The target is thymidylate synthase.

Target sequence: MERKYELSTGILECYPLYAIFHFNAPFYDRDEAKEFVQTIDTHYKNRKCVVISNREMAKNVNPEVYNSVKSKCVIGIAIVSNSEIVKKEAYNEQGLFEGAFSYFGTIEEAEDWAKTVISDY

Starting antibody Fv, numbered sequentially along each chain: VH: QVHLQQSGAELMKPGASVKISCKATGYTLTAFSLEWVKQRPGHGLEWLGEIMPSTGEAHYNEKFKGKATFTTDTSSNTAYMQLSSLTSEDSAVYYCSRRIFSFKNNYWGQGTSVTVSS VL: DIVMTQATPSIPVTPGESVSISCRSNKSLLDSDGPSFLYWFLQRPGQSPRLLIFRTSNRASGVPDRFSGSGSGTAFTLRISRVEAADVGIYFCLQRVGSSRTFGAGTKLELK

Predicted starting complex, target first:
């Protein structure tokens, strides 16, 4: 782990090839997305990364974040949850993100996928 | 170099089933979603749906639900589409395509022609 | 149920001319803060479709700058300046709002 950041919406753990975001907020809107993207872009600079979004059941990320606030570093998003509700909502969100997108039940699966995405970039 | 190689043309009888392959080389199939598209003369291009090979989950255009089934074999880096209960309306060229990314290349297979003779 | 309409099925053109191809949707393709979810493809004779323009106006990798996209909401235009013989083919628009994907019927560009 290169660094950990405490954001208004959760904890961001930055690794060399990917970042794990432990989402913990009732909502995630444009201002929260700006904070996230600024932190990611400042940390990774000219590097590329995958974001692993660790979500609990019944919480939605506002899908407008994928379109309204864009990162120069993020080339893929993995959603981690065991909720079928979150899984269905993640599929709808992927239509708004122009990059690699997938869904997993565990962080370990998402980490392996992130390494694959980065190596294919 | 990314390449999507599809299986060869199929001549089929009504009522049969056919399975088309799409082999990926130059990238790992599980990294990106794969889409399937149908092309008939006079009907243009129709999106059939997509599969996320990392999860095996497929999402279908409602018009083709029950007609098309998407699968993958990650060990061979190959995606498949099966068409069931073939009719003359299924006669078309079918493409696999890697999901569009804003700055990356967009890759399509060469197409597979399916002809259903009456 | 987003329907994409390309009202002109064929456009004859002389090499060196500029041409515009129109695409319309029955529902807004607006993104709240960004370009509309509208994409352009070219299918040359005997080839697979090739992405030209993503998100209304962004050129895909390797696409010459004589191709440009514009529009917003429900009305979109692909402009090709100084048409070349290699531009012959069928141009499709595509919408990708959410999980919905529909193509226009295509506009064939042919040399006079």
């Amino acid at each position: 782990m290169e660094r950990k950041y405490e954001l208004s919406t959760g904890i961001l753990e930055c690794y060399p090839l990917y970042a794990i975001f432990h989402f913990n907020a009732p909502f995630y809107d444009r201002d929260e997305a700006k904070e996230f993207v600024q932190t990611i872009d400042t940390h990774y600079k000219n590097r590329k990364c995958v974001v692993i979004s660790n979500r609990e059941m019944a919480k939605n990320v506002n899908p407008e974040v994928y379109n309204s606030v864009k990162s120069k570093c993020v080339i893929g998003i993995a959603i981690v949850s065991n909720s079928e509700i979150v899984k269905k909502e993640a599929y709808n969100e992927q239509g708004l993100f122009e990059g690699a997108f997938s869904y997993f039940g565990t962080i370990e699966e998402a980490e392996d996928w992130a390494k694959t995405v980065i190596s294919d970039y | 170099q990314v390449h999507l190689q599809q299986s060869g043309a199929e001549l089929m009888k009504p009522g049969a089933s056919v399975k088309i392959s799409c082999k990926a080389t130059g990238y790992t199939l599980t990294a990106f979603s794969l889409e399937w598209v149908k092309q008939r003369p006079g009907h243009g291009l129709e999106w059939l749906g997509e599969i996320m090979p990392s999860t095996g989950e497929a999402h279908y255009n409602e018009k083709f639900k029950g007609k098309a089934t998407f699968t993958t074999d990650t060990s061979s880096n190959t995606a498949y589409m099966q068409l069931s209960s073939l009719t003359s309306e299924d006669s078309a060229v079918y493409y696999c395509s890697r999901r569009i990314f804003s700055f990356k290349n967009n890759y399509w297979g060469q197409g597979t022609s399916v002809t259903v003779s009456s | 149920d987003i329907v994409m309409t390309q009202a002109t099925p064929s456009i004859p053109v002389t090499p060196g001319e500029s041409v515009s191809i129109s695409c319309r949707s029955n529902k807004s393709l607006l993104d709240s803060d960004g370009p509309s979810f509208l994409y352009w493809f070219l299918q040359r004779p005997g080839q697979s479709p090739r992405l030209l323009i993503f998100r209304t106006s962004n050129r895909a990798s390797g696409v010459p700058d004589r191709f440009s996209g514009s529009g917003s909401g429900t009305a979109f235009t692909l402009r090709i300046s100084r048409v070349e013989a290699a531009d012959v083919g069928i141009y499709f628009c595509l919408q990708r709002v959410g999980s919905s994907r529909t193509f226009g019927a295509g506009t064939k560009l042919e040399l006079k």

All structures and binding outcomes here are computational estimates, and none has been measured.

The first design examines heavy-chain Ala31Tyr, in CDR-H1. Predicted binding is greatly enhanced by it. The alanine rests against target Val117, whereas the tyrosine lies against Phe104, Trp113 and Thr116 and hydrogen-bonds to Trp113 through the backbone. The pose shifts, bringing heavy-chain Met52 against target Ala90. The large ring probably covers an aromatic patch that a methyl group cannot. This design becomes the parent sequence, the best so far, on which further replacements are made and judged.

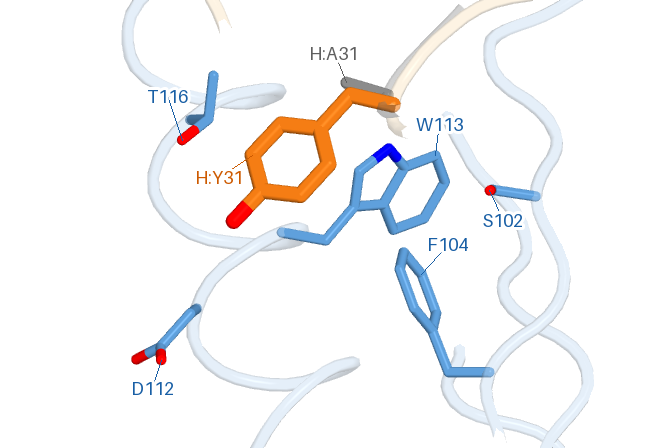
Heavy-chain Ala31Tyr near target Phe104, Trp113 and Thr116, with the old binder overlaid on the new pose, the old side chain gray, the new one orange and target residues blue. Only one of the repeated predictions is pictured each time, with dashes for its possible hydrogen bonds; the discussion ignores those that don't recur across predictions.

With light-chain Ser99Asn in place in CDR-L3, predicted binding rises. The serine only grazes target Tyr91 and Gly95. Asparagine settles against Tyr91 and hydrogen-bonds to its backbone, suggesting that the longer polar side chain has the reach to engage this helix. The replacement joins the parent sequence.

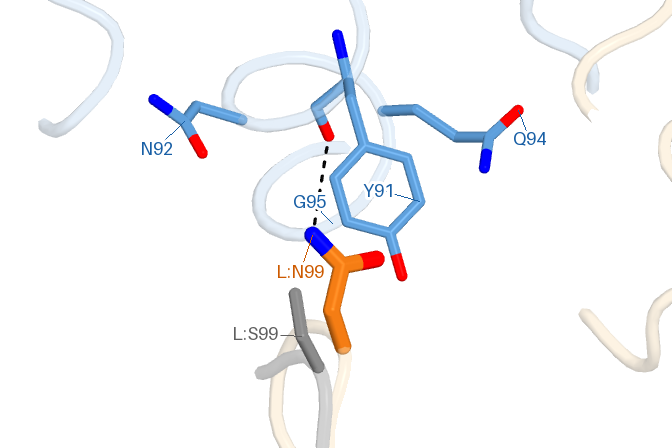
Light-chain Ser99Asn beside target Tyr91, Asn92, Gln94 and Gly95.

Consider light-chain Asn99Phe, which is predicted to worsen binding. The ring touches target Tyr91, Asn92 and Gly95 but cannot form the hydrogen bond to the Tyr91 backbone. Broader contact apparently does not repay the loss of that polar interaction, and asparagine stays.

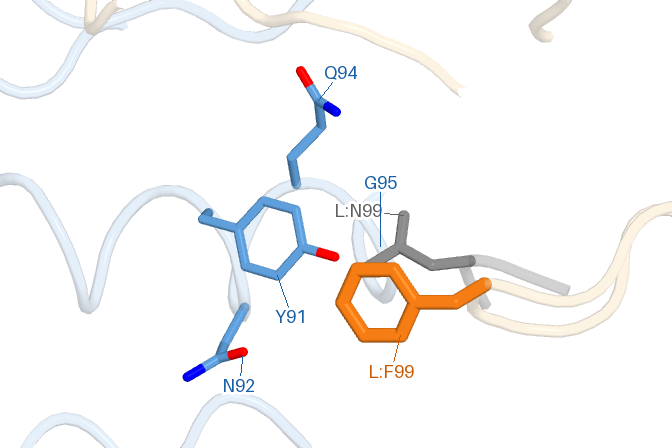
Light-chain Asn99Phe beside target Tyr91, Asn92, Gln94 and Gly95.

If heavy-chain Phe101Tyr is engineered into CDR-H3, the target is expected to find the antibody an essentially unchanged partner. Either ring lies over target Gly99 and Ala100, and the added hydroxyl gains no hydrogen bond to the target. The parent sequence keeps phenylalanine.

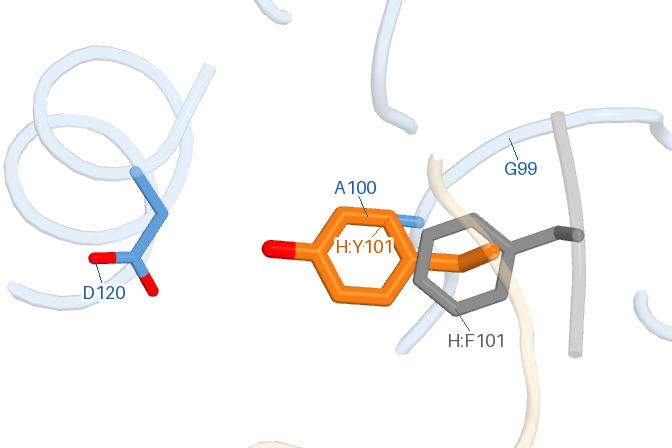
Heavy-chain Phe101Tyr with target Gly99, Ala100 and Asp120.

Heavy-chain Thr55Glu, in CDR-H2, is predicted to disfavor complex formation strongly. Glutamate keeps the threonine's contacts with target Lys87 and Tyr103 and adds a salt bridge to Lys87. However, heavy-chain Ser33 loses its hydrogen bond to target Gln94, while heavy-chain Glu50 and Met52 lose packing with target Tyr91 and Ala90, respectively. The salt bridge may be too little return for desolvating a charge and disturbing these contacts. The replacement is dropped.

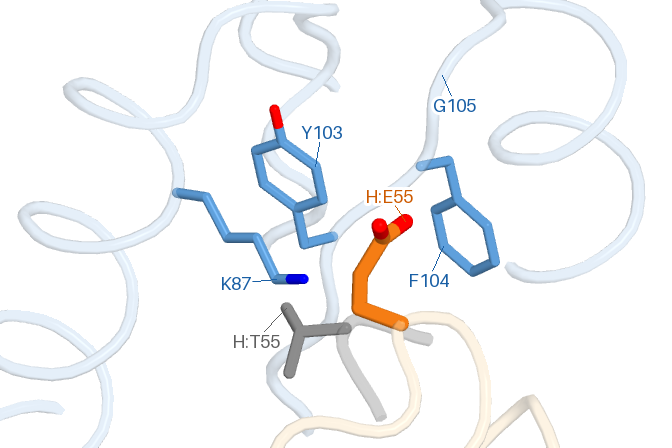
Heavy-chain Thr55Glu with target Lys87, Tyr103 and Phe104.

In the heavy-chain Phe32Val/Phe103Tyr variant, predicted recognition of the target is much poorer than in the parent sequence. In CDR-H1, valine loses the contact that phenylalanine makes with target Val117. In CDR-H3, tyrosine gains a hydrogen bond to the backbone of target Ile75 but gives up Ala100 and Val117. Both replacements withdraw nonpolar contact from Val117, a plausible cause, although their effects cannot be separated. Neither is kept.

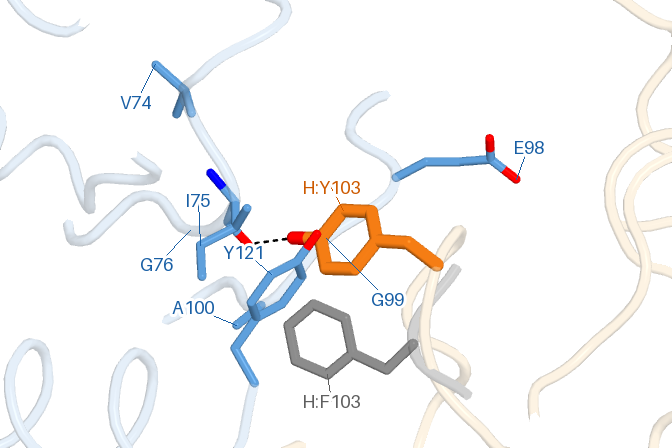
Heavy-chain Phe103Tyr among target Ile75, Gly99, Ala100 and Tyr121.

The next design examines heavy-chain Ser54Asn/Ser102Leu. Predicted binding is greatly diminished. In CDR-H2, asparagine retains a hydrogen bond to the backbone of target Tyr103 but loses the one to target Ser102. In CDR-H3, leucine trades a hydrogen bond with target Glu98 for nonpolar contact with Ile75 and Tyr121. Heavy-chain Glu50 also lets go of target Tyr91. The lost polar interactions may outweigh the new packing, but neither replacement can be singled out, and both serines stay.

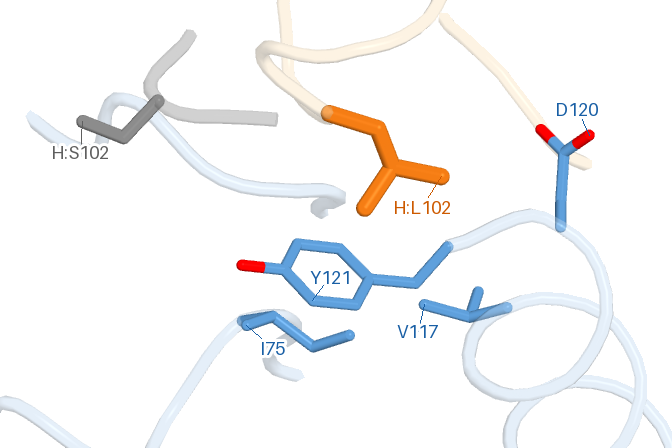
Heavy-chain Ser102Leu near target Ile75 and Tyr121, with the old binder overlaid on the new pose.

With heavy-chain Phe101Asn in place, predicted binding falls. Asparagine still touches target Gly99 and Ala100, but the hydrogen bond from heavy-chain Ser54 to target Ser102 disappears. Since tyrosine is tolerated here, a flat aromatic ring seems to cover these small residues better than a short amide does. The parent sequence is unchanged.

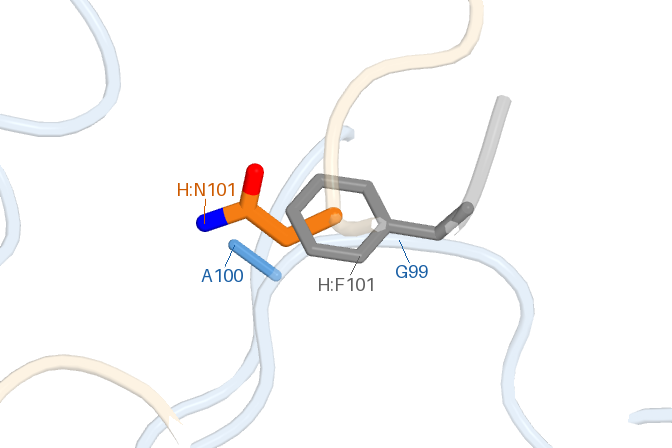
Heavy-chain Phe101Asn against target Gly99 and Ala100.

Consider heavy-chain Thr55Val together with light-chain Thr56Ile, a pair predicted to improve binding. Valine has nearly the shape of threonine and keeps its contacts with target Lys87 and Tyr103. Exchanging a hydroxyl for a methyl may suit the lysine's hydrocarbon stem and the tyrosine ring, consistent with the poor result for glutamate. Light-chain position 56, in CDR-L2, makes no lasting target contact before or after, though an indirect effect is possible. Elsewhere, heavy-chain Ser102 moves from target Glu98 to Tyr121. The credit belongs to the pair, and both enter the parent sequence.

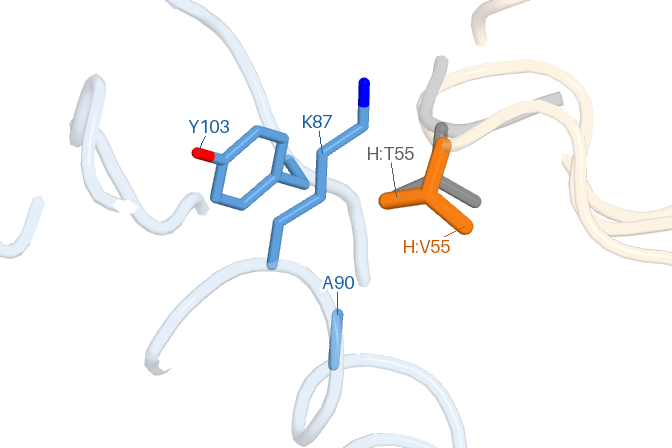
Heavy-chain Thr55Val with target Lys87, Ala90 and Tyr103.

If heavy-chain Ser54Pro is introduced, the target is expected to find the antibody a much looser partner. Proline leans against target Tyr103 but has no hydroxyl to bond with target Ser102, and it may also constrain the loop. The earlier design carrying asparagine here lacks the same bond, which suggests that it matters. Serine is retained.

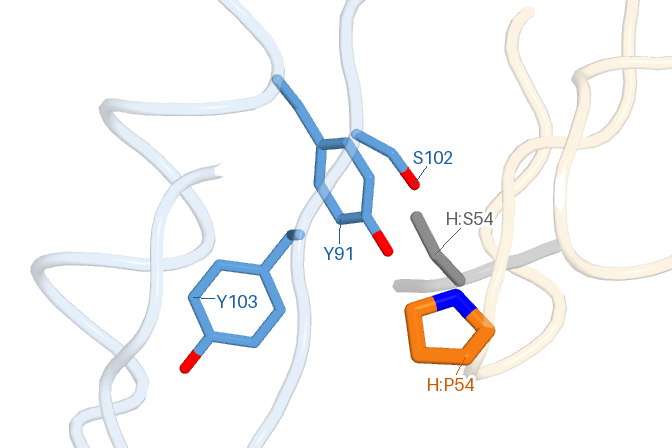
Heavy-chain Ser54Pro with target Tyr91, Ser102 and Tyr103.

Heavy-chain Tyr31Ser combined with light-chain Pro35Val likely disfavors complex formation by a wide margin. Serine hydrogen-bonds to target Asp120 but abandons the tyrosine's contacts with Phe104, Asp112, Trp113 and Thr116. In CDR-L1, the proline sits against target Gly95 and Leu96, whereas valine merely brushes Asn67. The pose shifts. Packing is lost at both sites, so either may contribute, and the pair is discarded.

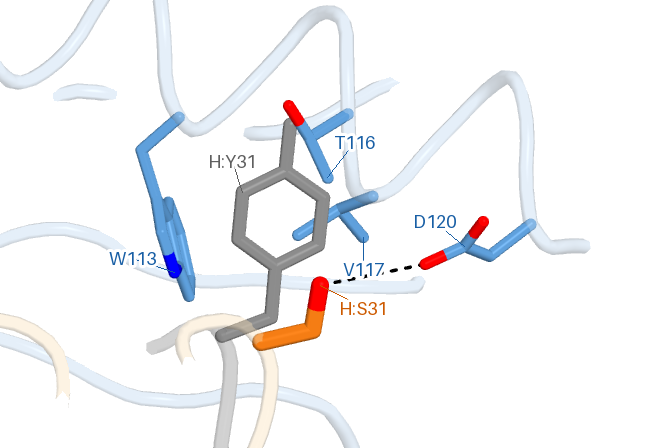
Heavy-chain Tyr31Ser near target Trp113, Thr116 and Asp120, with the old binder overlaid on the new pose.

In the heavy-chain Phe32Pro variant, predicted recognition is far poorer than in the parent sequence. Phenylalanine lies along target Trp113, Thr116 and Val117. With proline, no reliable binding geometry emerges, so new contacts cannot be described. Loss of the aromatic ring, shared with the earlier valine design, is a plausible cause, and backbone strain may add to it. Phenylalanine stays.

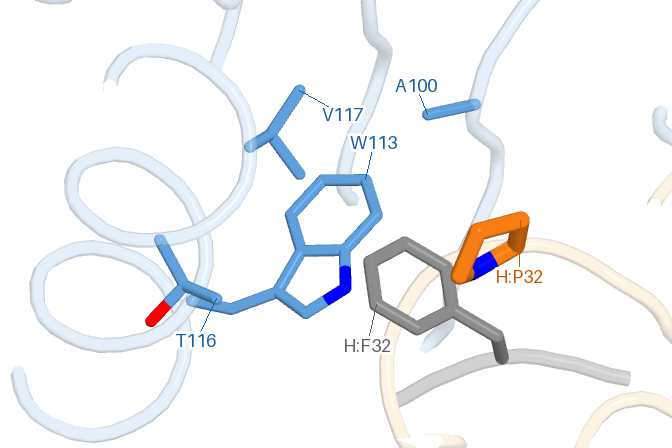
Heavy-chain Phe32Pro with target Trp113, Thr116 and Val117.

Here heavy-chain Glu50Ile, in CDR-H2, is examined. Predicted binding is sharply diminished by it. Glutamate rests against target Tyr91 and hydrogen-bonds to both Tyr91 and Gln94. The variant cannot be placed on the target with confidence, but isoleucine has no side-chain group to accept these bonds, which probably help fix the antibody on the helix. The replacement is not kept.

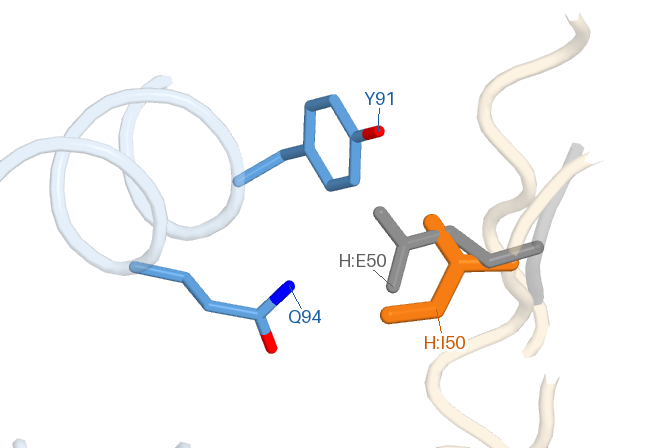
Heavy-chain Glu50Ile near target Tyr91 and Gln94, with the variant overlaid on the earlier design's pose.

With light-chain Asn99Phe in place, this time in the current parent sequence, predicted binding falls steeply. Asparagine here hydrogen-bonds to target Gln94 as well as the Tyr91 backbone, while phenylalanine contacts only Gly95. Heavy-chain Glu50 also loses its hold on target Tyr91. The ring may be disrupting a polar network shared by both chains, and asparagine again stays.

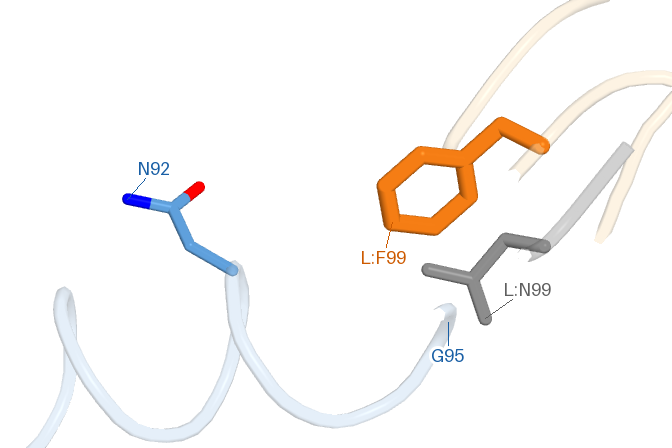
Light-chain Asn99Phe near target Asn92 and Gly95, with the old binder overlaid on the new pose.

Consider heavy-chain Tyr31Ala with light-chain Asn99Ser, which together are predicted to worsen binding greatly. Both restore starting residues. Alanine only skims the region around target Trp113 and Val117, serine loses the hydrogen bonds to Tyr91 and Gln94, and the pose shifts. The result agrees with the separate gains from tyrosine and asparagine, and both remain in the parent sequence.

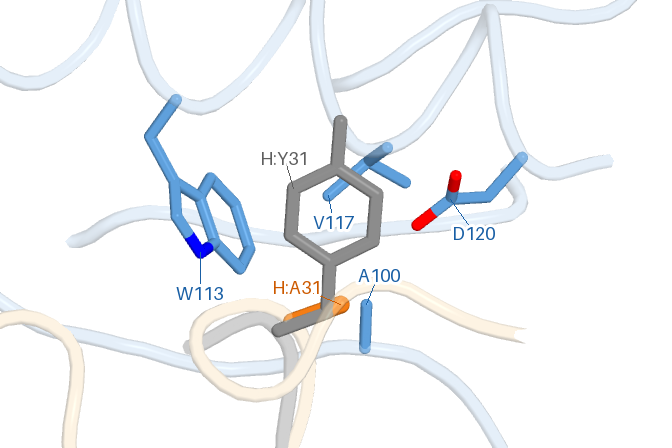
Heavy-chain Tyr31Ala near target Trp113, Val117 and Asp120, with the old binder overlaid on the new pose.

If light-chain Pro35Ala is engineered in alone, the target is expected to find the antibody a far looser partner. Alanine loses the proline's contacts with target Gly95 and Leu96, and light-chain Asn99 loses its hydrogen bonds to Tyr91 and Gln94. Since valine also fails to keep the proline's contacts, the rigid ring may both supply packing and shape CDR-L1. Proline is retained.

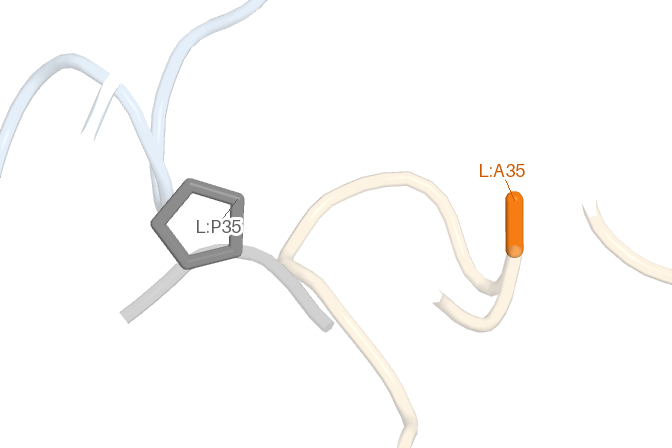
Light-chain Pro35Ala, with the old binder overlaid on the new pose and no target residue near enough to be drawn.

The best design overall carries heavy-chain Ala31Tyr/Thr55Val and light-chain Thr56Ile/Ser99Asn. It has a confidently modelled interface and is predicted to bind far better than the starting antibody.

Final sequence: VH: QVHLQQSGAELMKPGASVKISCKATGYTLTYFSLEWVKQRPGHGLEWLGEIMPSVGEAHYNEKFKGKATFTTDTSSNTAYMQLSSLTSEDSAVYYCSRRIFSFKNNYWGQGTSVTVSS VL: DIVMTQATPSIPVTPGESVSISCRSNKSLLDSDGPSFLYWFLQRPGQSPRLLIFRISNRASGVPDRFSGSGSGTAFTLRISRVEAADVGIYFCLQRVGNSRTFGAGTKLELK

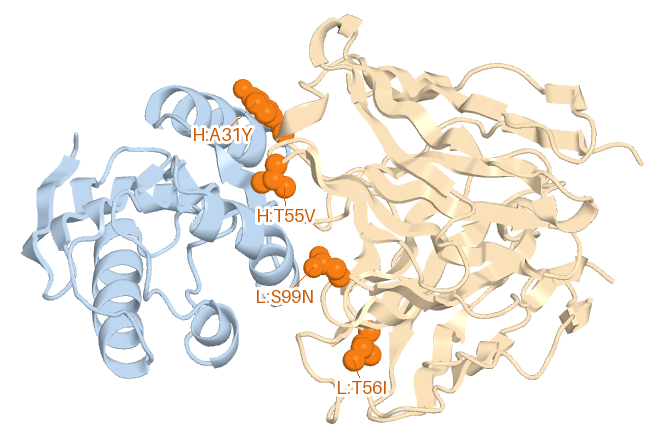
The final complex, with the target pale blue, the binder pale orange and side chains that differ from the start shown as orange spheres.

Against this target, the predictions favor aromatic rings at heavy-chain positions 31 and 32, covering target Phe104 and the helix bearing Trp113, Thr116 and Val117. They favor another ring, phenylalanine or tyrosine, at heavy-chain position 101, over target Gly99 and Ala100. Target Tyr91 and Gln94 call for hydrogen-bonding partners, supplied by heavy-chain Glu50 and light-chain Asn99, while target Ser102 pairs well with the small hydroxyl side chain of heavy-chain Ser54. Light-chain Pro35 suits target Gly95 and Leu96. Beside target Lys87 and Tyr103, heavy-chain position 55 appears to prefer a small uncharged residue, although valine's gain is seen only together with light-chain Ile56.

The predictions disfavor shrinking the aromatic residues, putting hydrophobic side chains in place of the polar partners of Tyr91 and Gln94, introducing proline at heavy-chain position 32 or 54, and removing it from light-chain position 35. They also disfavor glutamate at heavy-chain position 55, where a new salt bridge comes with the loss of established contacts.